User: The target is an archaeal DUF2190 family protein.

Target sequence: MAATKGDLARSTGIEIRSLAVAAAKTITAGDGVEADASGNVQPGTTTGDVNKGLYIAVETVDNSAGSAGDKTVRVASGNTYVYAEAGATIVVGHSVKLADDATCVPSASAPDTKTLGRYVCHENEDVTPTDAVDGDVIVVRLGL

Starting minibinder sequence: NLNDPNASPEEIKERIVMDAKFELLDRINEIRDFLRKYFGHEETEKIVKILQAEAAIILQAIKDFLEAQ

Model: All structures and binding effects here are model predictions, so experiments might show something different.

User: The first mutant combines p.Phe22Leu and p.Leu25Lys in the binder's first helix. Phe22 lies against target Ala9, Arg10, Tyr81, Val120, Cys121 and Val139, and Leu25 against Val120, Cys121, Val127 and Pro129. What happens?

Model: The calculation disfavors the pair and finds no reliable binding pose. Shrinking one side chain and charging another probably spoils the fit to this largely nonpolar patch, though their effects are not separated here.

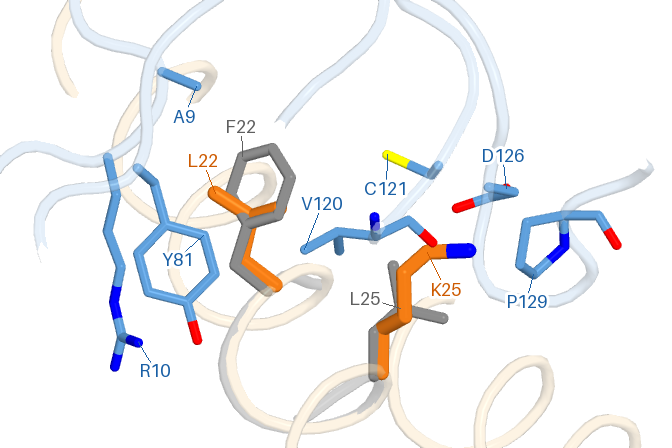
Binder p.Phe22Leu and p.Leu25Lys overlaid on the earlier pose, with old side chains gray, new ones orange, and target residues including Tyr81, Val120 and Pro129 blue. The close-ups each come from a single predicted structure, whose polar contacts are dashed; the discussion ignores those that don't recur across predictions.

User: What about p.Gln52Lys, in the second helix? Gln52 rests against target Thr128.

Model: It is a predicted loss, with the binder's placement uncertain. A positive charge may suit this loop less than a neutral amide, but the one contact explains little.

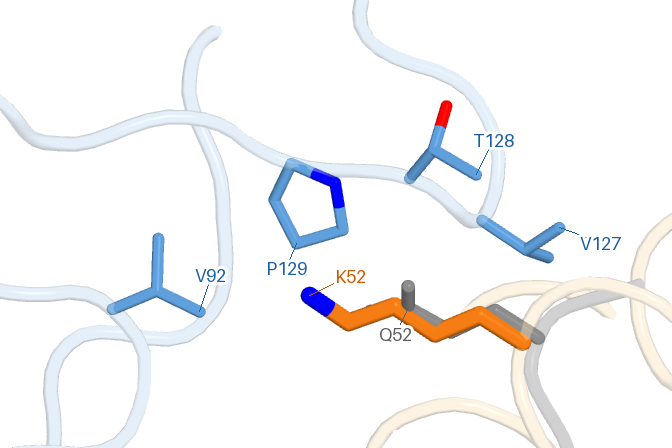
Binder p.Gln52Lys near target Val127, Thr128 and Pro129.

User: And p.Phe22Leu alone, replacing the ring that lies by target Tyr81 and Val120?

Model: That is expected to hurt, and again no dependable pose emerges. Leucine is still hydrophobic, so the patch probably needs the breadth of an aromatic ring.

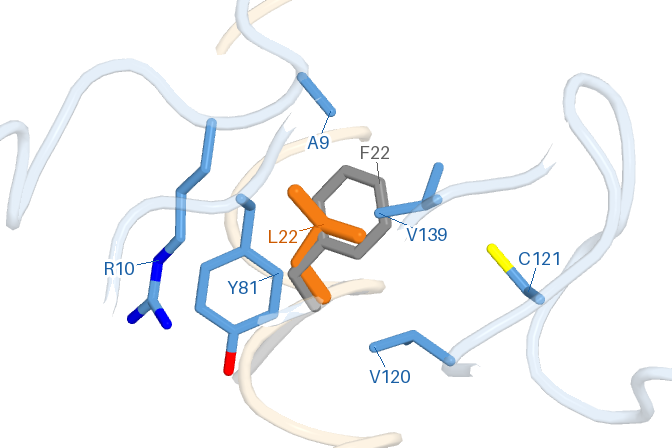
Binder p.Phe22Leu overlaid on the earlier pose, near target Arg10, Tyr81 and Val120.

User: Next come p.Leu2Val and p.Phe22Tyr. Leu2, in a binder loop, only grazes target Ser11, while Phe22 covers that same patch.

Model: Together they are computed to be favorable, and both carry forward in the best design so far. Val2 settles against target Ser11 and Ile14, and Tyr22 keeps the ring's contacts except Cys121. Binder Asp19 now touches target Arg10, while binder Lys63 loses its salt bridge to target Asp126. Either mutation could be responsible.

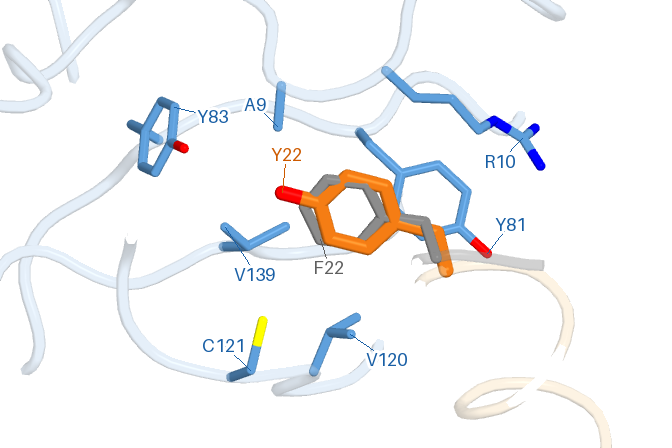
Binder p.Phe22Tyr near target Arg10, Tyr81, Tyr83 and Val139.

User: How does p.Asp26Glu fare? Asp26, in the first helix, forms a salt bridge with target Arg141.

Model: It is strongly disfavored by the calculation, which cannot place the binder reliably. The charge is unchanged, so the extra methylene may fit poorly in this particular design, though the contacts do not show why.

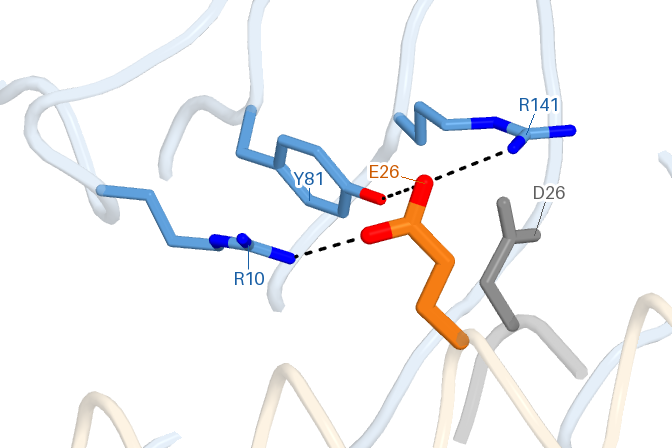
Binder p.Asp26Glu near target Arg10, Tyr81 and Arg141.

User: What does p.Leu25Ala do? Leu25 nestles among target Val120, Cys121, Val127 and Pro129.

Model: It brings a large predicted loss and no trustworthy pose. Alanine suits a helix, but its methyl group is probably too small to cover these nonpolar residues.

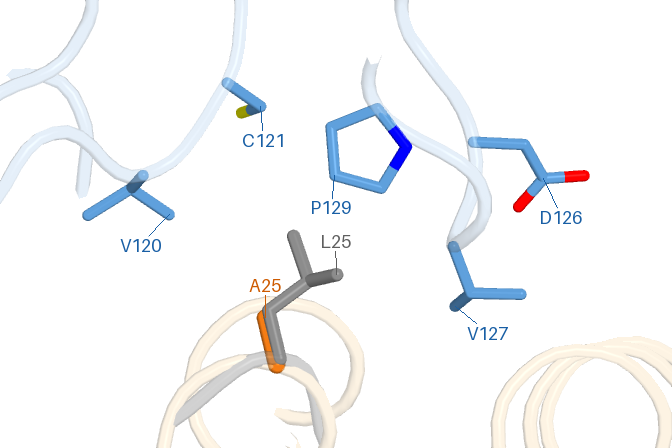
Binder p.Leu25Ala overlaid on the earlier pose, near target Val120, Val127 and Pro129.

User: Consider p.Glu23Leu with p.Arg32Tyr, both in the first helix. Glu23 forms a salt bridge with target Arg10, and Arg32 brushes target Val92 and Gly93.

Model: The combination is expected to hurt badly, and the complex becomes uncertain. Leucine cannot make the salt bridge, a plausible cause, but the tyrosine might also contribute.

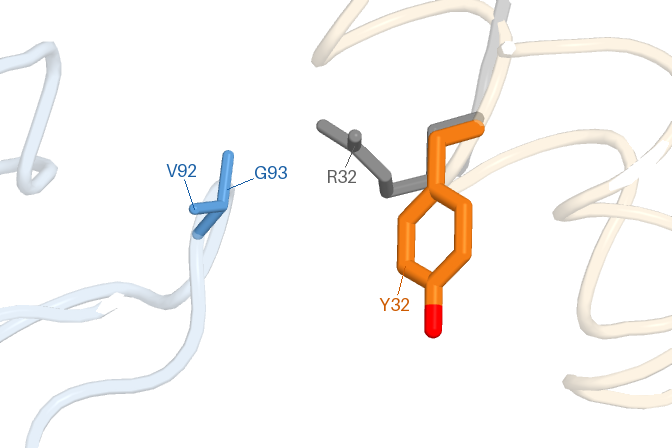
Binder p.Arg32Tyr overlaid on the earlier pose, near target Val92 and Gly93.

User: Then what about p.Glu23Leu by itself, opposite target Arg10?

Model: It too is computed to be very unfavorable, with no convincing pose. Removing this acid is enough, suggesting that the arginine needs its charged partner. The effect of p.Arg32Tyr remains unknown.

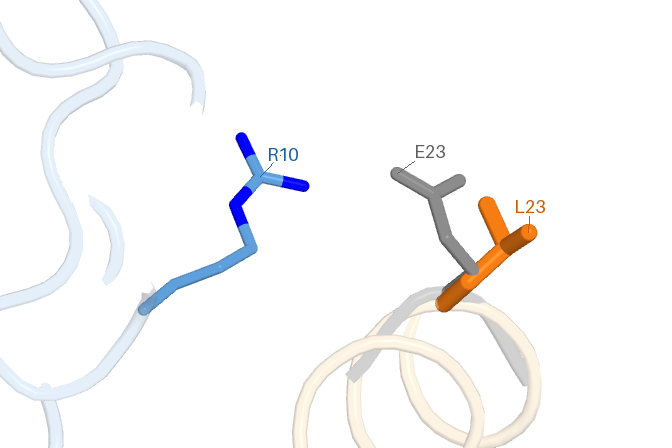
Binder p.Glu23Leu overlaid on the earlier pose, near target Arg10.

User: How does p.Gln52Lys do now that the binder has Val2 and Tyr22? Gln52 still touches target Thr128.

Model: The predicted loss is large, and the binder again has no settled position. Lysine fares poorly in both backgrounds, for reasons the contacts leave unclear.

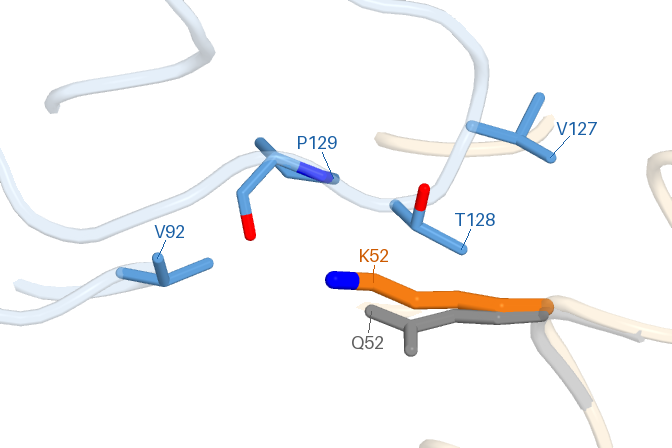
Binder p.Gln52Lys overlaid on the earlier pose, near target Val127, Thr128 and Pro129.

User: Another mutant pairs p.Leu24Pro with p.Leu25Lys. Leu24 has no consistent target contact, while Leu25 meets target Val120, Cys121, Val127 and Pro129.

Model: The calculation strongly disfavors it and yields no reliable complex. Proline could disrupt the first helix, and lysine puts charge against a nonpolar surface. Either might suffice.

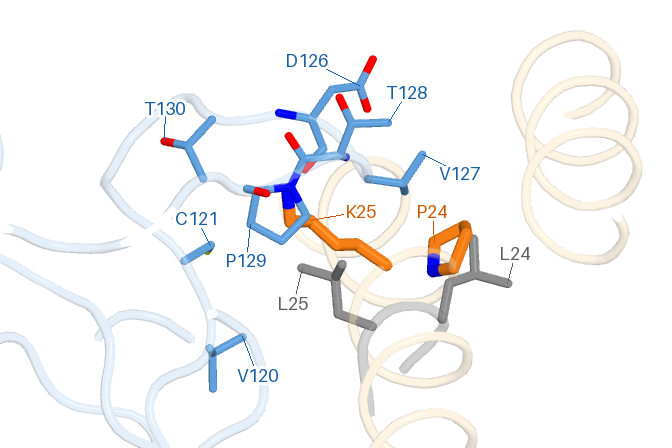
Binder p.Leu24Pro and p.Leu25Lys overlaid on the earlier pose, near target Val120, Val127 and Pro129.

User: What about p.Lys21His with p.Asp26Glu? Lys21 hydrogen-bonds to the backbone of target Glu125 and touches Asp126, and Asp26 pairs with target Arg141.

Model: This is a large predicted loss, without a dependable pose. Histidine is shorter and mostly neutral, so it may suit the acidic loop less. However, p.Asp26Glu alone already fares badly in this background, so histidine cannot be blamed with confidence.

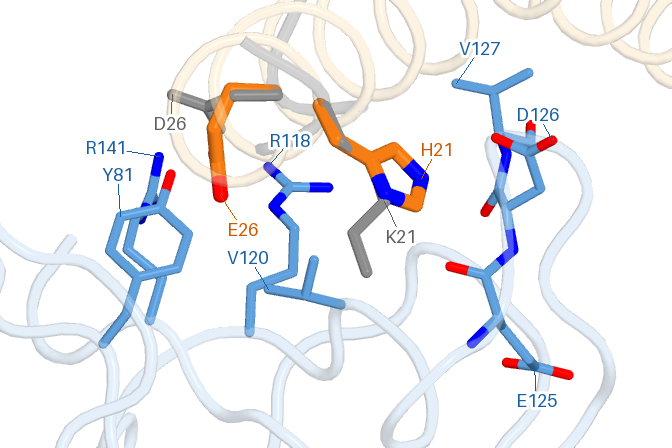
Binder p.Lys21His and p.Asp26Glu overlaid on the earlier pose, near target Glu125, Asp126 and Arg141.

User: Suppose p.Tyr22Phe restores the original ring. Tyr22 contacts target Ala9, Arg10, Tyr81, Val120 and Val139.

Model: The reversal is computed to be unfavorable, although Phe22 keeps those contacts and regains target Cys121. With Val2 held constant, this isolates a benefit from tyrosine. Its hydroxyl may suit the patch's polar edge, but no hydrogen bond appears to account for it.

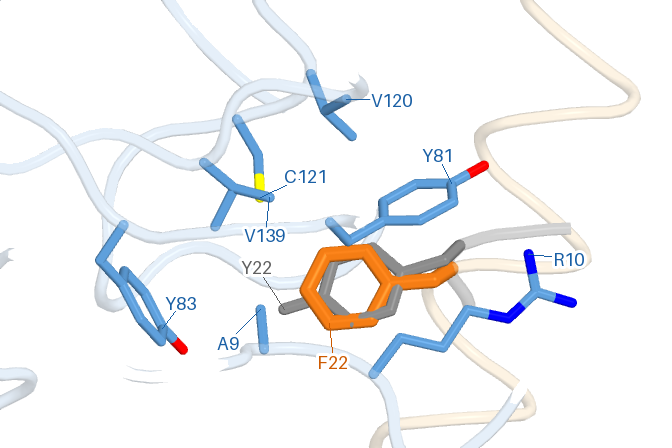
Binder p.Tyr22Phe near target Arg10, Tyr81, Cys121 and Val139.

User: And p.Asp19Glu, in the first helix? Asp19 touches target Arg10 and hydrogen-bonds to Ser11, including its backbone.

Model: This is expected to help, and it joins the best design so far. Glu19 trades the Ser11 bonds for a salt bridge with target Arg10 and a hydrogen bond to Thr12. Binder Asp26 also gains a hydrogen bond to target Tyr81. The longer side chain probably brings its charge within better reach of Arg10.

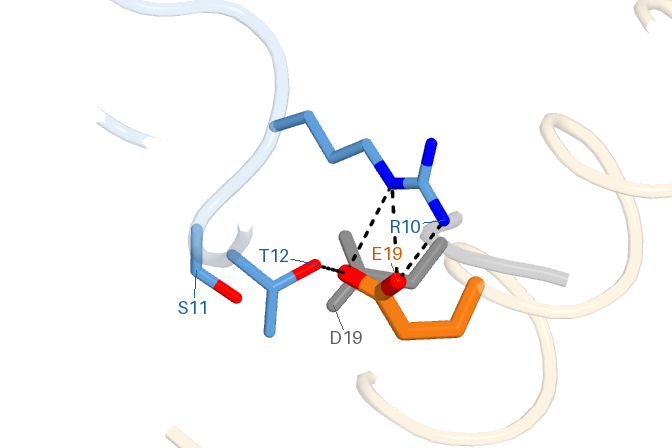
Binder p.Asp19Glu near target Arg10, Ser11 and Thr12.

User: What happens with p.Glu14Lys? Glu14 sits in the first helix without a lasting target contact.

Model: The calculation favors it, so it is kept as well. Lys14 forms a salt bridge with target Glu125, and the pose shifts. Binder Arg15 now hydrogen-bonds to the backbone of target Ala9, while binder Lys21 touches target Cys121 and bonds to the Asp126 backbone. Binder Glu19 loses target Thr12 and some contact with Arg10, but keeps its salt bridge. Reversing the charge probably makes the acidic loop a better neighbor.

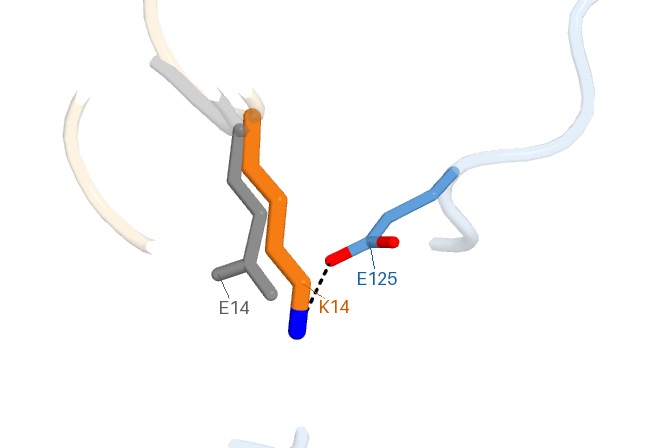
Binder p.Glu14Lys near target Glu125, with the old binder overlaid on the new pose.

User: Now take p.Asp26Tyr with p.Gln52Glu. Asp26 pairs with target Arg141, and Gln52 now rests on target Pro129.

Model: They are computed to be very unfavorable, leaving the pose unresolved. Tyrosine replaces the salt-bridging acid with a bulky ring, while glutamate adds charge beside an already acidic loop. Neither is isolated here.

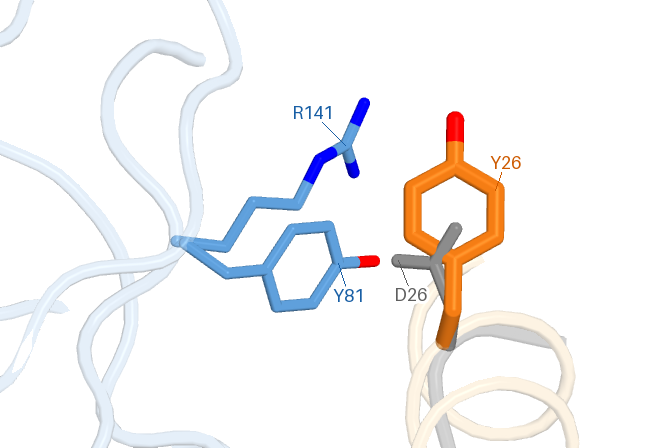
Binder p.Asp26Tyr overlaid on the earlier pose, near target Tyr81 and Arg141.

User: What about p.Glu19Gln? Glu19 makes a salt bridge with target Arg10.

Model: That is a predicted loss. Gln19 holds no persistent contact, and binder Arg15 loses its bond to target Ala9. Binder Val2, Lys21 and Tyr22 gain contacts with target Ser11, Asn124 and Ala9, respectively, without making up the difference. Glutamine is about the same size as glutamate, so charge is probably what matters.

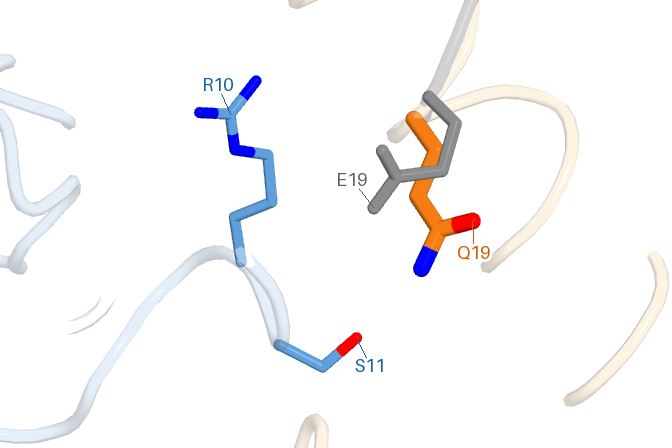
Binder p.Glu19Gln near target Arg10 and Ser11.

User: How about p.Asp26Asn with p.Glu45Thr? Asp26 pairs with target Arg141, and Glu45, in the second helix, hydrogen-bonds to target His94.

Model: The pair is expected to hurt considerably, and no credible pose remains. Asparagine cannot form the salt bridge, and threonine may be too short to reach His94. Their shares are unknown.

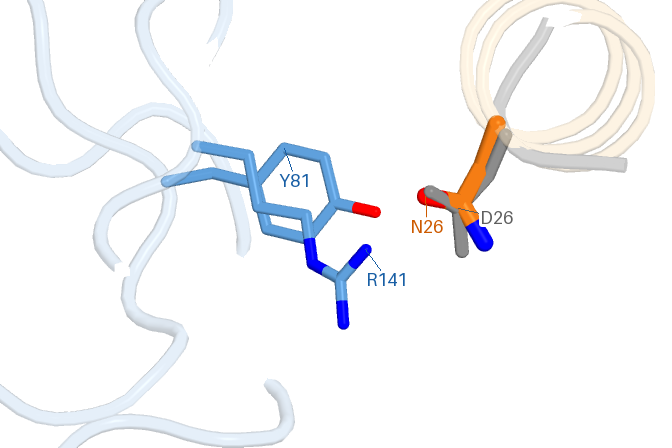
Binder p.Asp26Asn overlaid on the earlier pose, near target Tyr81 and Arg141.

User: And p.Val17Leu with p.Asp26Gln? Val17, in the first helix, only skims target Val127, while Asp26 has its salt bridge to target Arg141.

Model: The calculation strongly disfavors this mutant and cannot settle on a pose. Like the other neutral replacements at position 26, glutamine gives up the charge pairing. That is a likely cause, although each comes with a second mutation.

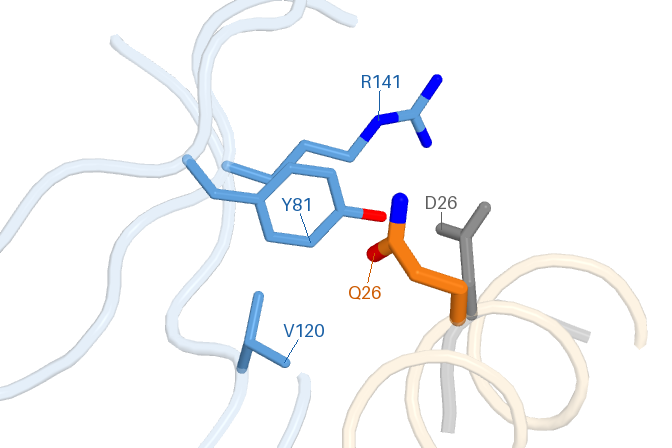
Binder p.Asp26Gln overlaid on the earlier pose, near target Tyr81, Val120 and Arg141.

User: What does p.Asp26Glu do in the binder carrying Lys14 and Glu19? Asp26 is still paired with target Arg141.

Model: Here it is a predicted gain, and it is retained. Glu26 keeps the salt bridge, hydrogen-bonds to target Tyr81 and lies against Tyr81 and Val120, while binder Leu25 loses its contact with Val120. The same mutation is strongly disfavored before Lys14 and Glu19 are present, so those changes, perhaps through the shifted pose, seem to let the longer side chain fit.

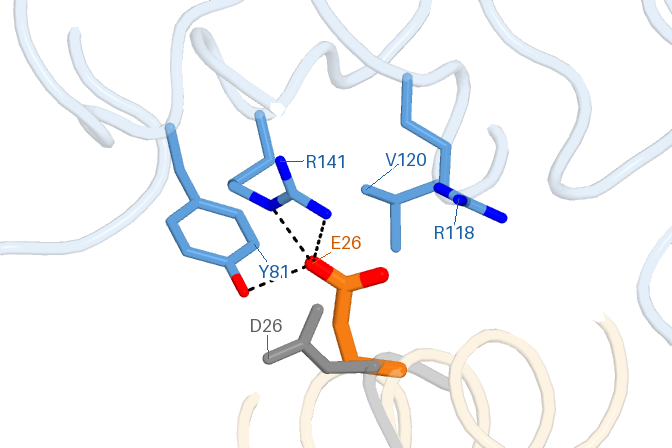
Binder p.Asp26Glu near target Tyr81, Arg118, Val120 and Arg141.

User: Which design is best overall?

Model: The one combining p.Leu2Val, p.Glu14Lys, p.Asp19Glu, p.Phe22Tyr and p.Asp26Glu. It is computed to be far more favorable than the starting design, and its interface is predicted with confidence.

Final sequence: NVNDPNASPEEIKKRIVMEAKYELLERINEIRDFLRKYFGHEETEKIVKILQAEAAIILQAIKDFLEAQ

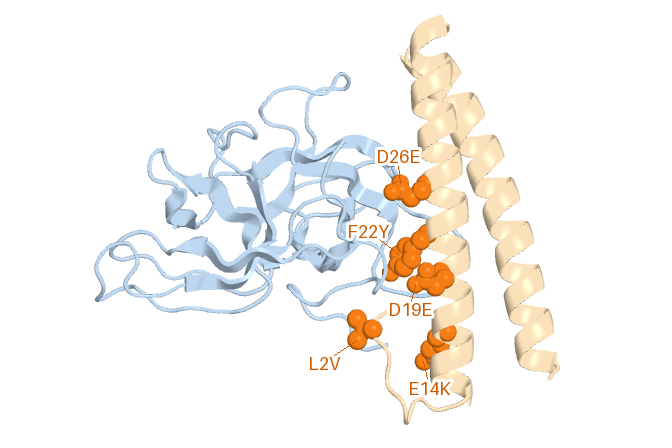
The whole final complex, with the target pale blue, the binder pale orange, and side chains that differ from the start as orange spheres.

User: What does this target want from a binder?

Model: The predictions favor a first helix with a hydrophobic center flanked by matching charges. Binder position 22 does best with tyrosine, against target Arg10, Cys121 and Val139, and position 25 with a sizable nonpolar side chain, leucine here, against target Cys121 and Pro129.

Around them, the predictions favor glutamates at binder positions 19 and 23 facing target Arg10, and an acid at 26 facing target Arg141, with its best length depending on the rest of the design. Lysine at 14 is favored beside target Glu125, although the final model shows contact without the salt bridge.

Other modelled contacts lack a test of their own. Binder Lys21 bonds to the backbone of target Asn124 and Asp126, and binder Asp33 pairs with target Arg118. In the binder's second helix, Glu45 bonds to target His94, while Ala56, Leu59 and Gln60 cover target Val127.

The predictions argue against shrinking binder residues 22 or 25, neutralizing 19 or 23, and replacing Gln52 with lysine. Less certainly, since the evidence comes from paired mutations, they also disfavor a neutral residue at 26, a charge at 25 and proline within the first helix.